Designing a nanobody against a bacterial HPt domain protein

The target is an HPt domain-containing protein from Novosphingobium lindaniclasticum.

Target sequence: MVTEARDPFAAVRARFVDRLIDDRATLAKEDALSNDAAKVTAHRLAGLAGTLGYTEVSLAAKALEALLMDKGSVTPEAGEARDLLLEQIDLLLSQ

Starting nanobody: DVQLQASGGGSVQAGGSLRLSCVASQNISDGNLMGWYRQVPGSQRERVALIYGDESGYAGSVEGRFTISRDNAKNSIYLQMNNLKPEDSAVYYCRALIGSVYWGQGTQVTVSS

Predicted complex (target, then binder):
């Protein structure tokens, strides 16, 4: 069995995954898209996940961020992007 | 806009030590993922060390010899480099995720045998 001990950045990735639970909770709130918390969280996740090699989470976070920044309001598209990001987070957490 | 100023490079003999510093123009915190990368001409920039919260990680080629640290009060991260080898010769860049990604301008480390 190959362990995470051979991944020199595993501890940093694990710290990110631990905090991801809180980020998921923030994004899942019913009013998340109508306040700045979702935008800030998406921006932070896009950067952190991308740096640490969690590409699917990073891309989903970038898509949500772009919709929240460019349109400035809650839209069906932003809701769909948020739901897709939550799905990618859940897939990551189930691993 | 955040500026990262890397310093502390220089020339040393193999087995020597250097300490790199990277100062950010804005406040940093444990929530900012920061690190050191290095590049030799003609090669891709490679990750050397990361720090995020109280966790750090190192490329296998430097583990046990290099230590990354953060001092939020000084808006700085550091890379202590011990037992340097000629293979460590490169331009070292700091990188910070402070909202967005920022890079320092680099500091040259040259290790002679």
């Amino acid at each position: 069995m190959v362990t995470e001990a051979r991944d020199p950045f595993a501890a940093v990735r694990a710290r990110f995954v631990d905090r991801l639970i809180d980020d998921r909770a923030t994004l899942a709130k019913e009013d998340a898209l109508s306040n700045d918390a979702a935008k800030v969280t998406a921006h932070r996740l896009a950067g952190l996940a991308g740096t640490l090699g969690y590409t699917e989470v990073s891309l989903a976070a970038k898509a949500l961020e772009a919709l929240l920044m460019d349109k400035g309001s809650v839209t069906p598209e932003a809701g769909e992007a948020r739901d897709l990001l939550l799905e990618q987070i859940d897939l990551l957490l189930s691993q | 806009d955040v500026q990262l100023q890397a310093s502390g490079g220089g020339s040393v003999q193999a087995g020597g030590s250097l300490r790199l510093s990277c100062v950010a123009s804005q406040n940093i915190s444990d929530g900012n993922l920061m690190g050191w990368y290095r590049q030799v001409p003609g090669s891709q920039r490679e990750r050397v060390a990361l720090i995020y919260g109280d966790e750090s990680g190192y490329a296998g080629s430097v583990e046990g010899r290099f230590t990354i640290s953060r001092d939020n009060a000084k808006n700085s991260i550091y890379l202590q480099m011990n037992n340097l080898k000629p293979e460590d010769s490169a331009v070292y860049y700091c990188r910070a995720l402070i909202g967005s990604v920022y890079w320092g301008q680099g500091t040259q480390v040259t290790v002679s045998s």

Residues are numbered sequentially along each chain, not by an antibody scheme. All structures and outcomes here are computed predictions, untested by experiment.

The starting design sits on a largely helical surface. Its L33 (CDR1) rests on target L48, T51 and L52. In CDR2, L50 covers target F9 and V12, and Y52 lies against target V12, R15, F16 and L48. Nearby, D54 forms a salt bridge with target R15, and E55 leans on target A11, V12 and R15. In CDR3, R95 hydrogen-bonds to target T51, L97 meets target G47 and L48, and the G99 backbone hydrogen-bonds to target H43. Framework R47 touches target F9 and bonds to the T51 backbone, close to the like-charged target R13.

Each round alters the template, the best design so far, and is compared with it. All changes are in the nanobody.

Round 1. G57T, in CDR2, is expected to reduce affinity. The glycine only grazes target P8, F9 and V12, and with threonine the complex cannot be placed reliably. A branched side chain may lack room here, or the backbone may need glycine's flexibility.

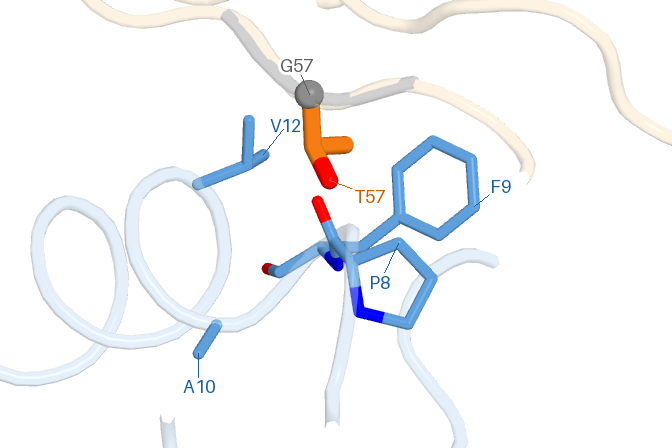
G57T laid onto the template's pose near target P8, F9 and V12, with the old side chain gray, the new one orange and target residues blue. Dashes in these pictures mark polar contacts in a single prediction; the discussion ignores those that don't recur across predictions.

Round 2. With E55Q, predicted affinity decreases. The glutamate lies against target A11, V12 and R15, whereas the variant has no dependable pose. Glutamine is similar in size but neutral, so lost attraction to the arginine is a possible cause.

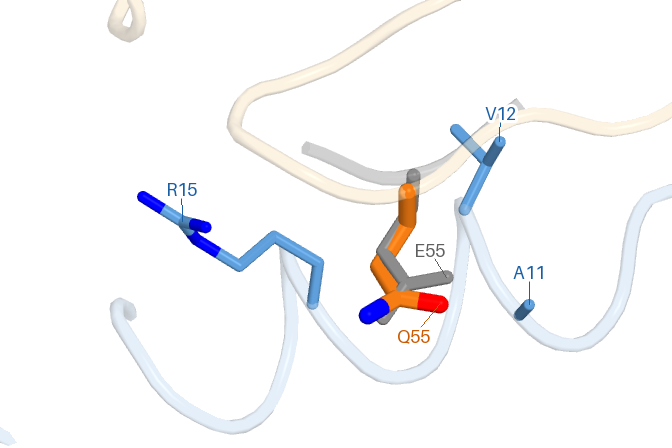
E55Q beside target A11, V12 and R15.

Round 3. G99Q leaves predicted affinity about the same. The hydrogen bond to target H43 survives, as it comes from the backbone, while binder Y52 loses touch with target V12. The starting design remains the template.

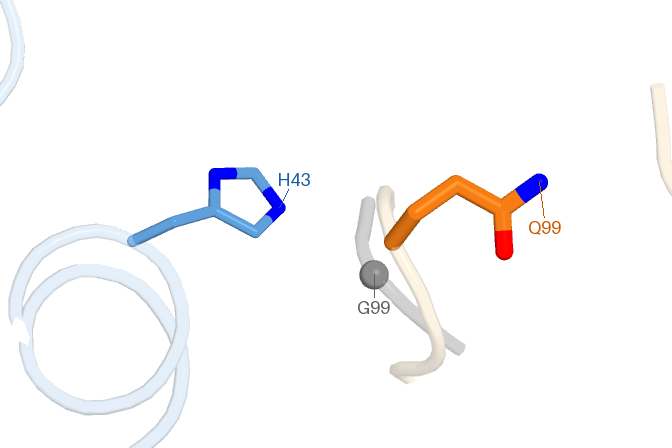
G99Q beside target H43.

Round 4. A59M, in CDR2, is predicted to improve binding. Alanine brushes target P8 and F9, and methionine brushes only F9. A longer nonpolar side chain could suit this greasy edge, but such faint contacts do not explain the gain. M59 joins the template.

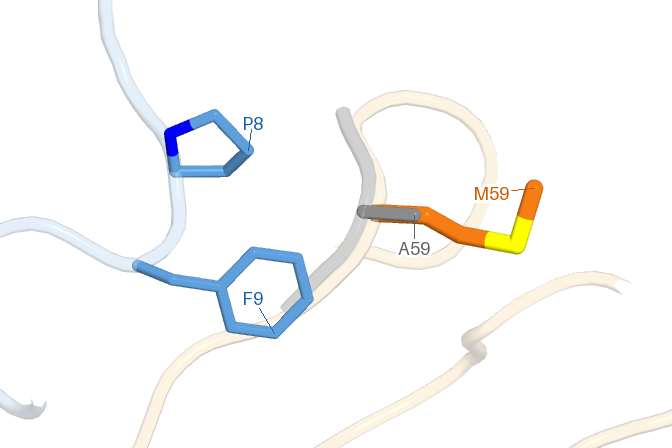
A59M near target P8 and F9.

Round 5. L50A, S56D and R95S together are expected to give a much weaker binder. No reliable pose emerges. The changes shorten the leucine covering target F9 and V12, put a charge near target A11 and V12, and remove the arginine that bonds to target T51. Their effects cannot be separated.

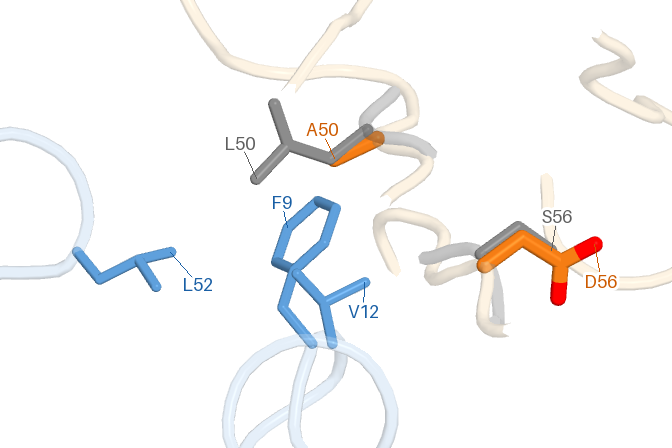
L50A and S56D with target F9, V12 and L52.

Round 6. L97M is about level with the template by the score. Methionine, also nonpolar and of similar size, meets target G47 and L48 as leucine does, although binder Y52 loses contact with target L48. The template keeps L97.

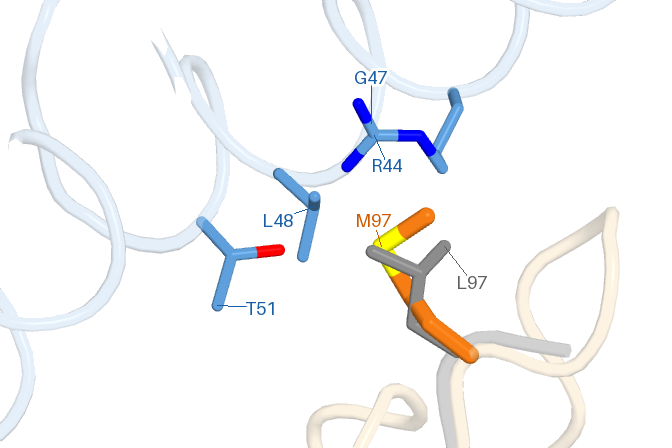
L97M beside target G47 and L48.

Round 7. G53D, in CDR2, is expected to enhance affinity. Glycine hardly reaches target R15, but aspartate rests against it and forms salt bridges with both R15 and target R19. Binder Y52 also trades target V12 for R19. Placing a carboxylate by these positive side chains probably accounts for the gain, and D53 is carried forward.

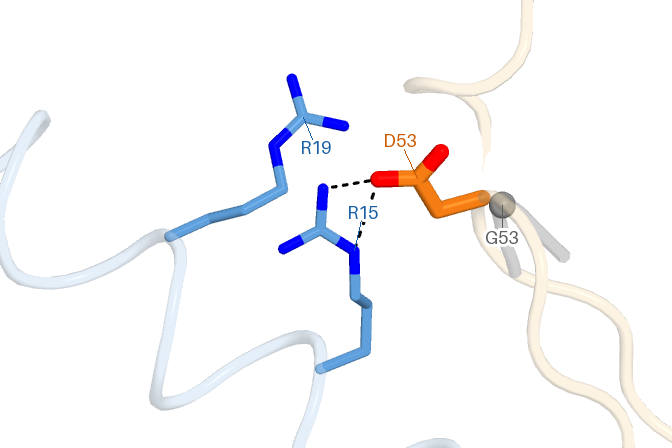
G53D with target R15 and R19.

Round 8. Y52I, G57L and G99T are jointly predicted to impair binding severely. The pose becomes uncertain. The variant gives up the ring that spans target R15, F16, R19 and L48, and adds bulk at both glycines, near target F9 and H43. Position 57 is already suspect from round 1, but no single change can be blamed.

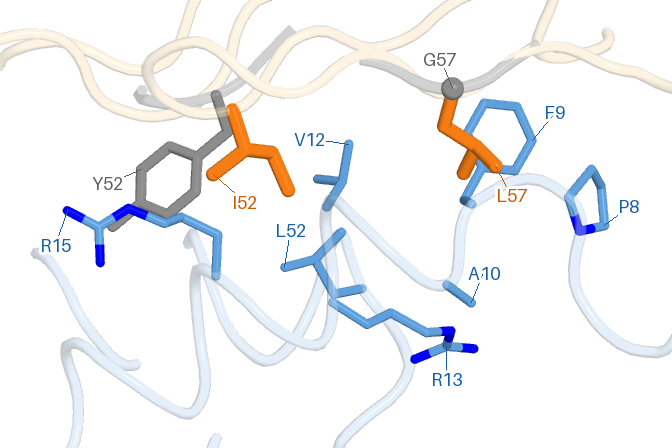
Y52I and G57L laid onto the template's pose near target F9, V12 and R15.

Round 9. Under Y52R alone, predicted affinity decreases sharply. Tyrosine lies across target R15, F16, R19 and L48, while the arginine variant yields no trustworthy pose. A flat ring suits both nonpolar groups and arginine side chains. Losing it probably hurts, and a positive charge beside R15 and R19 may add repulsion.

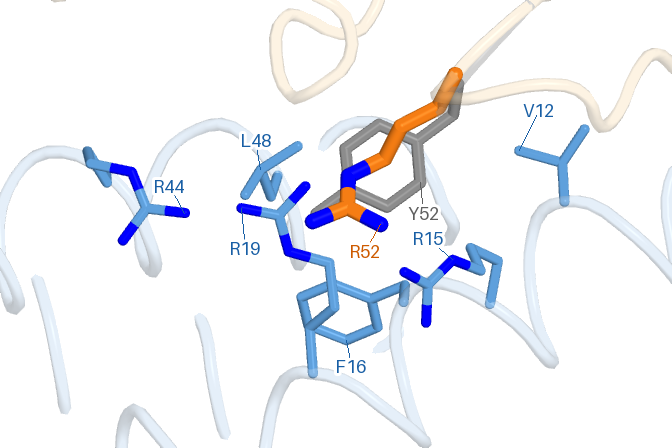
Y52R laid onto the template's pose among target R15, F16, R19 and L48.

Round 10. G31K, D54G and M59A make a design far inferior by the score. It has no convincing pose. Lysine brings positive charge to a CDR1 position skimming target R19, the D54 salt bridge to target R15 is removed, and the gain of round 4 is undone. Any of these could contribute.

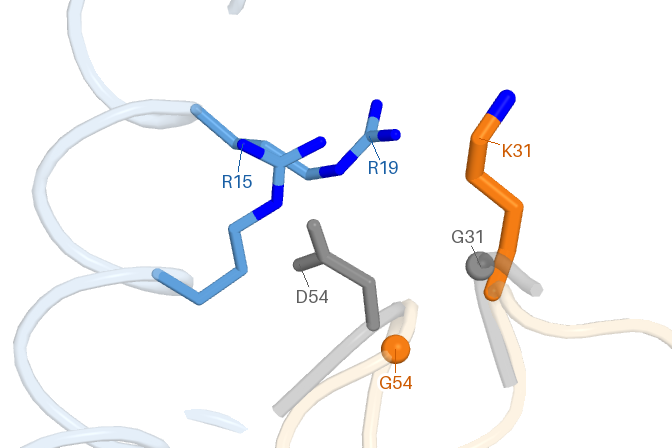
G31K and D54G near target R15 and R19.

Round 11. L33F is expected to reduce affinity greatly. Phenylalanine retains leucine's contacts with target L48, T51 and L52 and adds V12, but binder D54 loses its salt bridge to target R15. The larger ring may push the partners out of register: touching more residues need not mean fitting better.

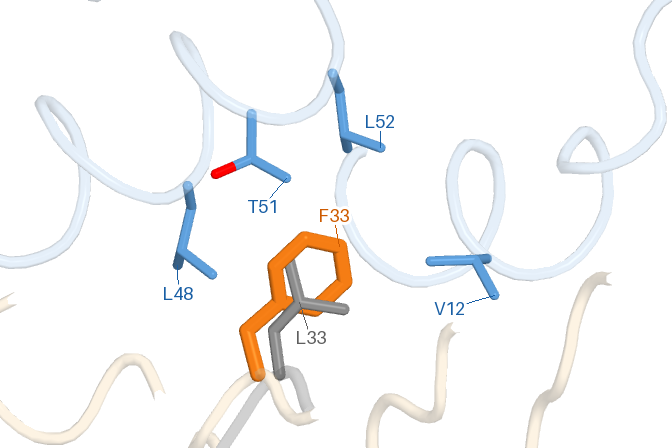
L33F against target V12, L48, T51 and L52.

Round 12. Y58I, in CDR2, is superior by the score. Both side chains make only glancing contact with target P8 and F9, so the interface offers no clear explanation. I58 enters the template.

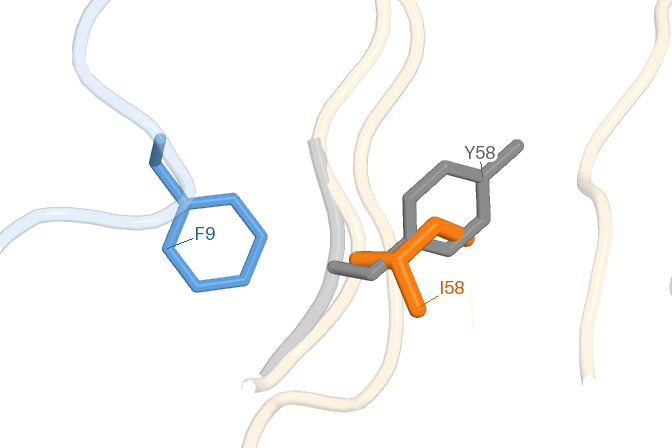
Y58I near target F9.

Round 13. M59A, now on its own, is predicted to impair binding. Either residue just skims target P8 and F9. The reversal agrees with round 4 in favoring methionine, though the reason stays unclear, and M59 is retained.

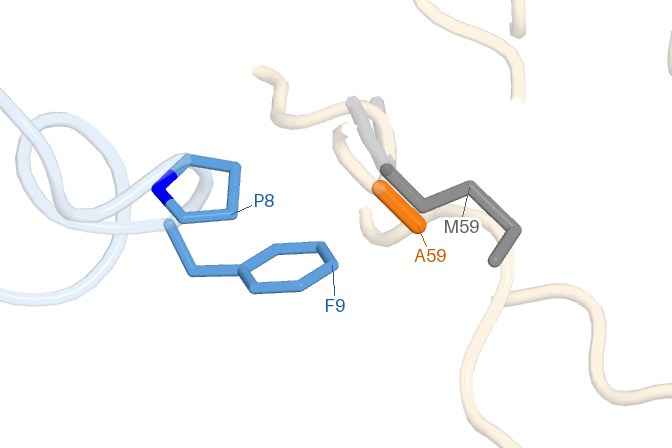
M59A beside target P8 and F9.

Round 14. With E55Y, S56T and S100D, predicted affinity is essentially unchanged. Tyrosine keeps the contacts with target A11, V12 and R15, but the salt bridges that binder E55 and D54 make to R15 in the template both disappear. T56 stays marginal near target A11 and V12, and D100 in CDR3 hydrogen-bonds to target H43 as serine does. Gains and losses may cancel, and none of these changes is adopted here.

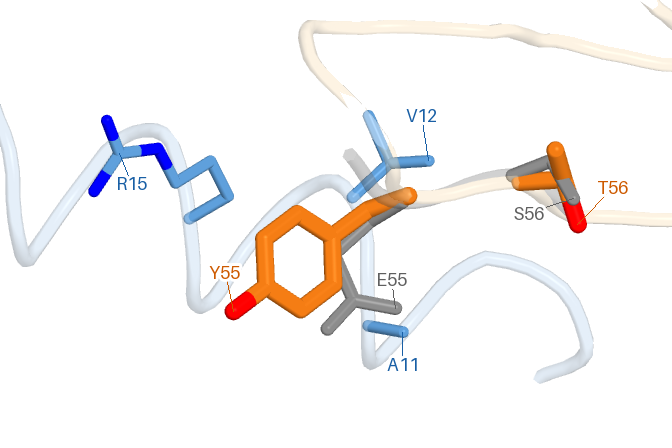
E55Y and S56T with target A11, V12 and R15.

Round 15. Y52V is expected to be a far weaker binder. Valine touches target V12 and R15 but misses F16, R19 and L48, which tyrosine reaches. Together with round 9, this suggests that the site needs the ring's breadth, and that nonpolar character alone is not enough.

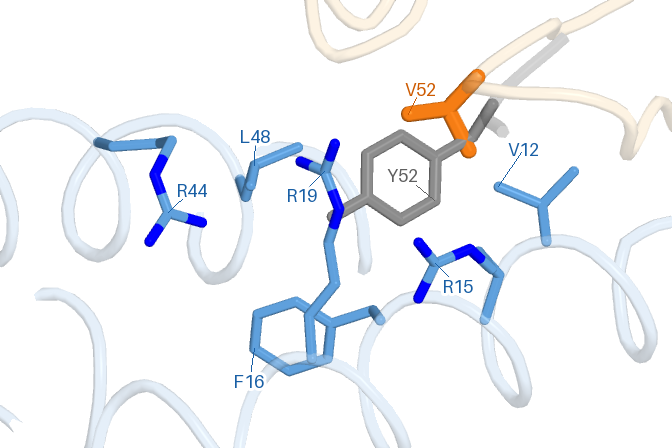
Y52V among target V12, R15, F16, R19 and L48.

Round 16. For D54G, S56T and S100D, predicted affinity increases. Glycine gives up the salt bridge to target R15 and makes no lasting contact, and binder Y52 loses target R19. T56 still grazes target A11 and V12, and D100 keeps the bond to target H43. The contacts do not explain the gain. This variant differs from round 14 only in having G54 and retaining E55, so the D54 bridge seems dispensable while D53 and E55 engage R15. All three changes pass into the template.

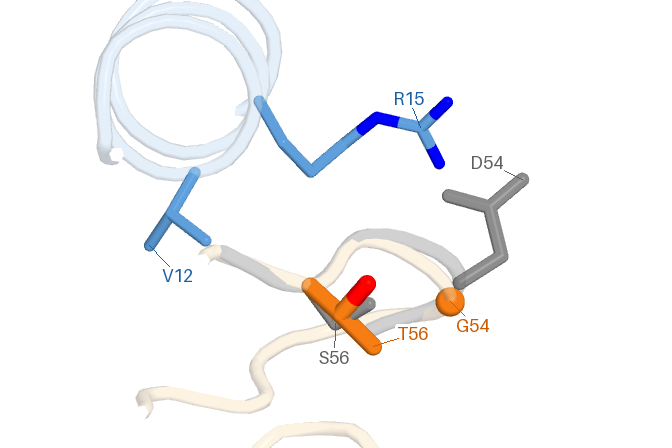
S56T and D54G near target V12 and R15.

Round 17. I58K is inferior by the score. Lysine, like isoleucine, sits at the fringe of target P8 and F9. A charge may suit this nonpolar edge poorly, but the contacts show no difference, and I58 stays.

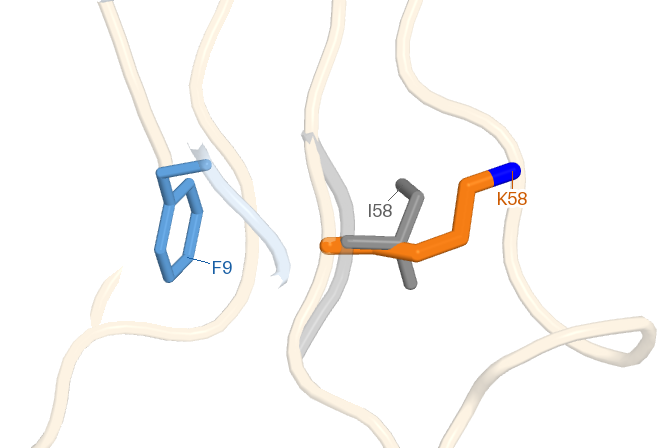
I58K near target F9.

Round 18. L50P, D53G and L97W are predicted to impair binding heavily. No credible pose is found. Proline replaces the leucine on target F9 and V12 and may distort the strand, glycine removes the salt bridges to target R15 and R19, and tryptophan may crowd target G47 and L48. Only position 53 has separate evidence for these residues, from round 7.

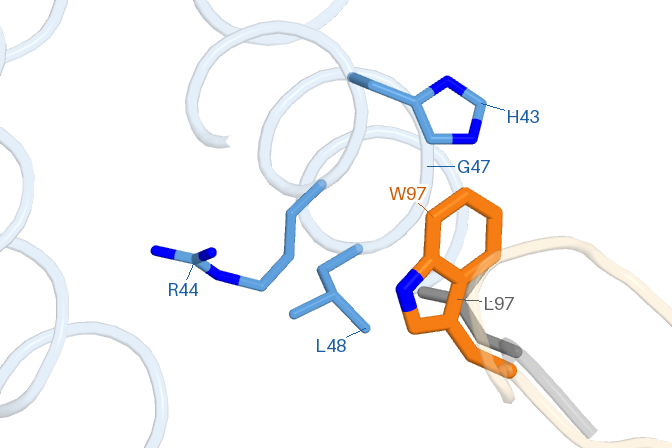
L97W near target H43, R44, G47 and L48.

The best design is that of round 16, carrying G53D, D54G, S56T, Y58I, A59M and S100D. It is far superior to the start by the score, and its interface is predicted with confidence.

Final nanobody: DVQLQASGGGSVQAGGSLRLSCVASQNISDGNLMGWYRQVPGSQRERVALIYDGETGIMGSVEGRFTISRDNAKNSIYLQMNNLKPEDSAVYYCRALIGDVYWGQGTQVTVSS

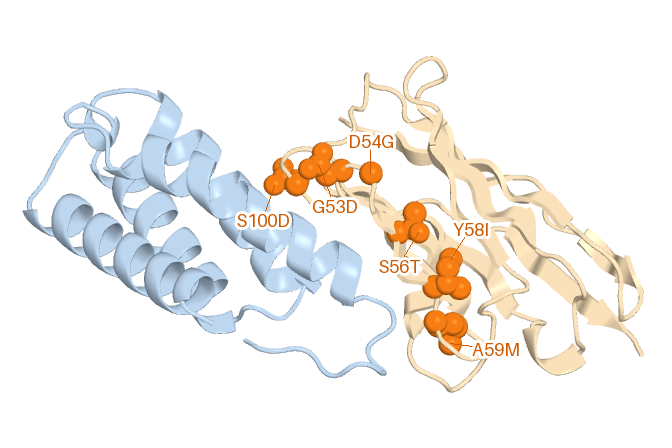
The final complex, with the target pale blue, the nanobody pale orange and side chains that differ from the start as orange spheres.

For this target, the predictions favor a well-fitted nonpolar core with acidic residues beside it. Binder Y52 supplies a broad ring across target V12, R15, F16 and L48, and L33 fits target L48, T51 and L52. L50 covers target F9 and V12, while leucine or methionine at 97 suits target G47 and L48. D53 pairs with target R15 and R19, and E55 with R15. Binder R47 and R95 hydrogen-bond to target T51, and the G99 backbone and D100 to target H43, though the need for these bonds is not tested separately. Near target P8 and F9, the predictions prefer G57, I58 and M59 despite their slight contact.

They argue against a small or positive residue at binder position 52, phenylalanine at 33, glutamine at 55, threonine at 57, lysine at 58 and alanine at 59.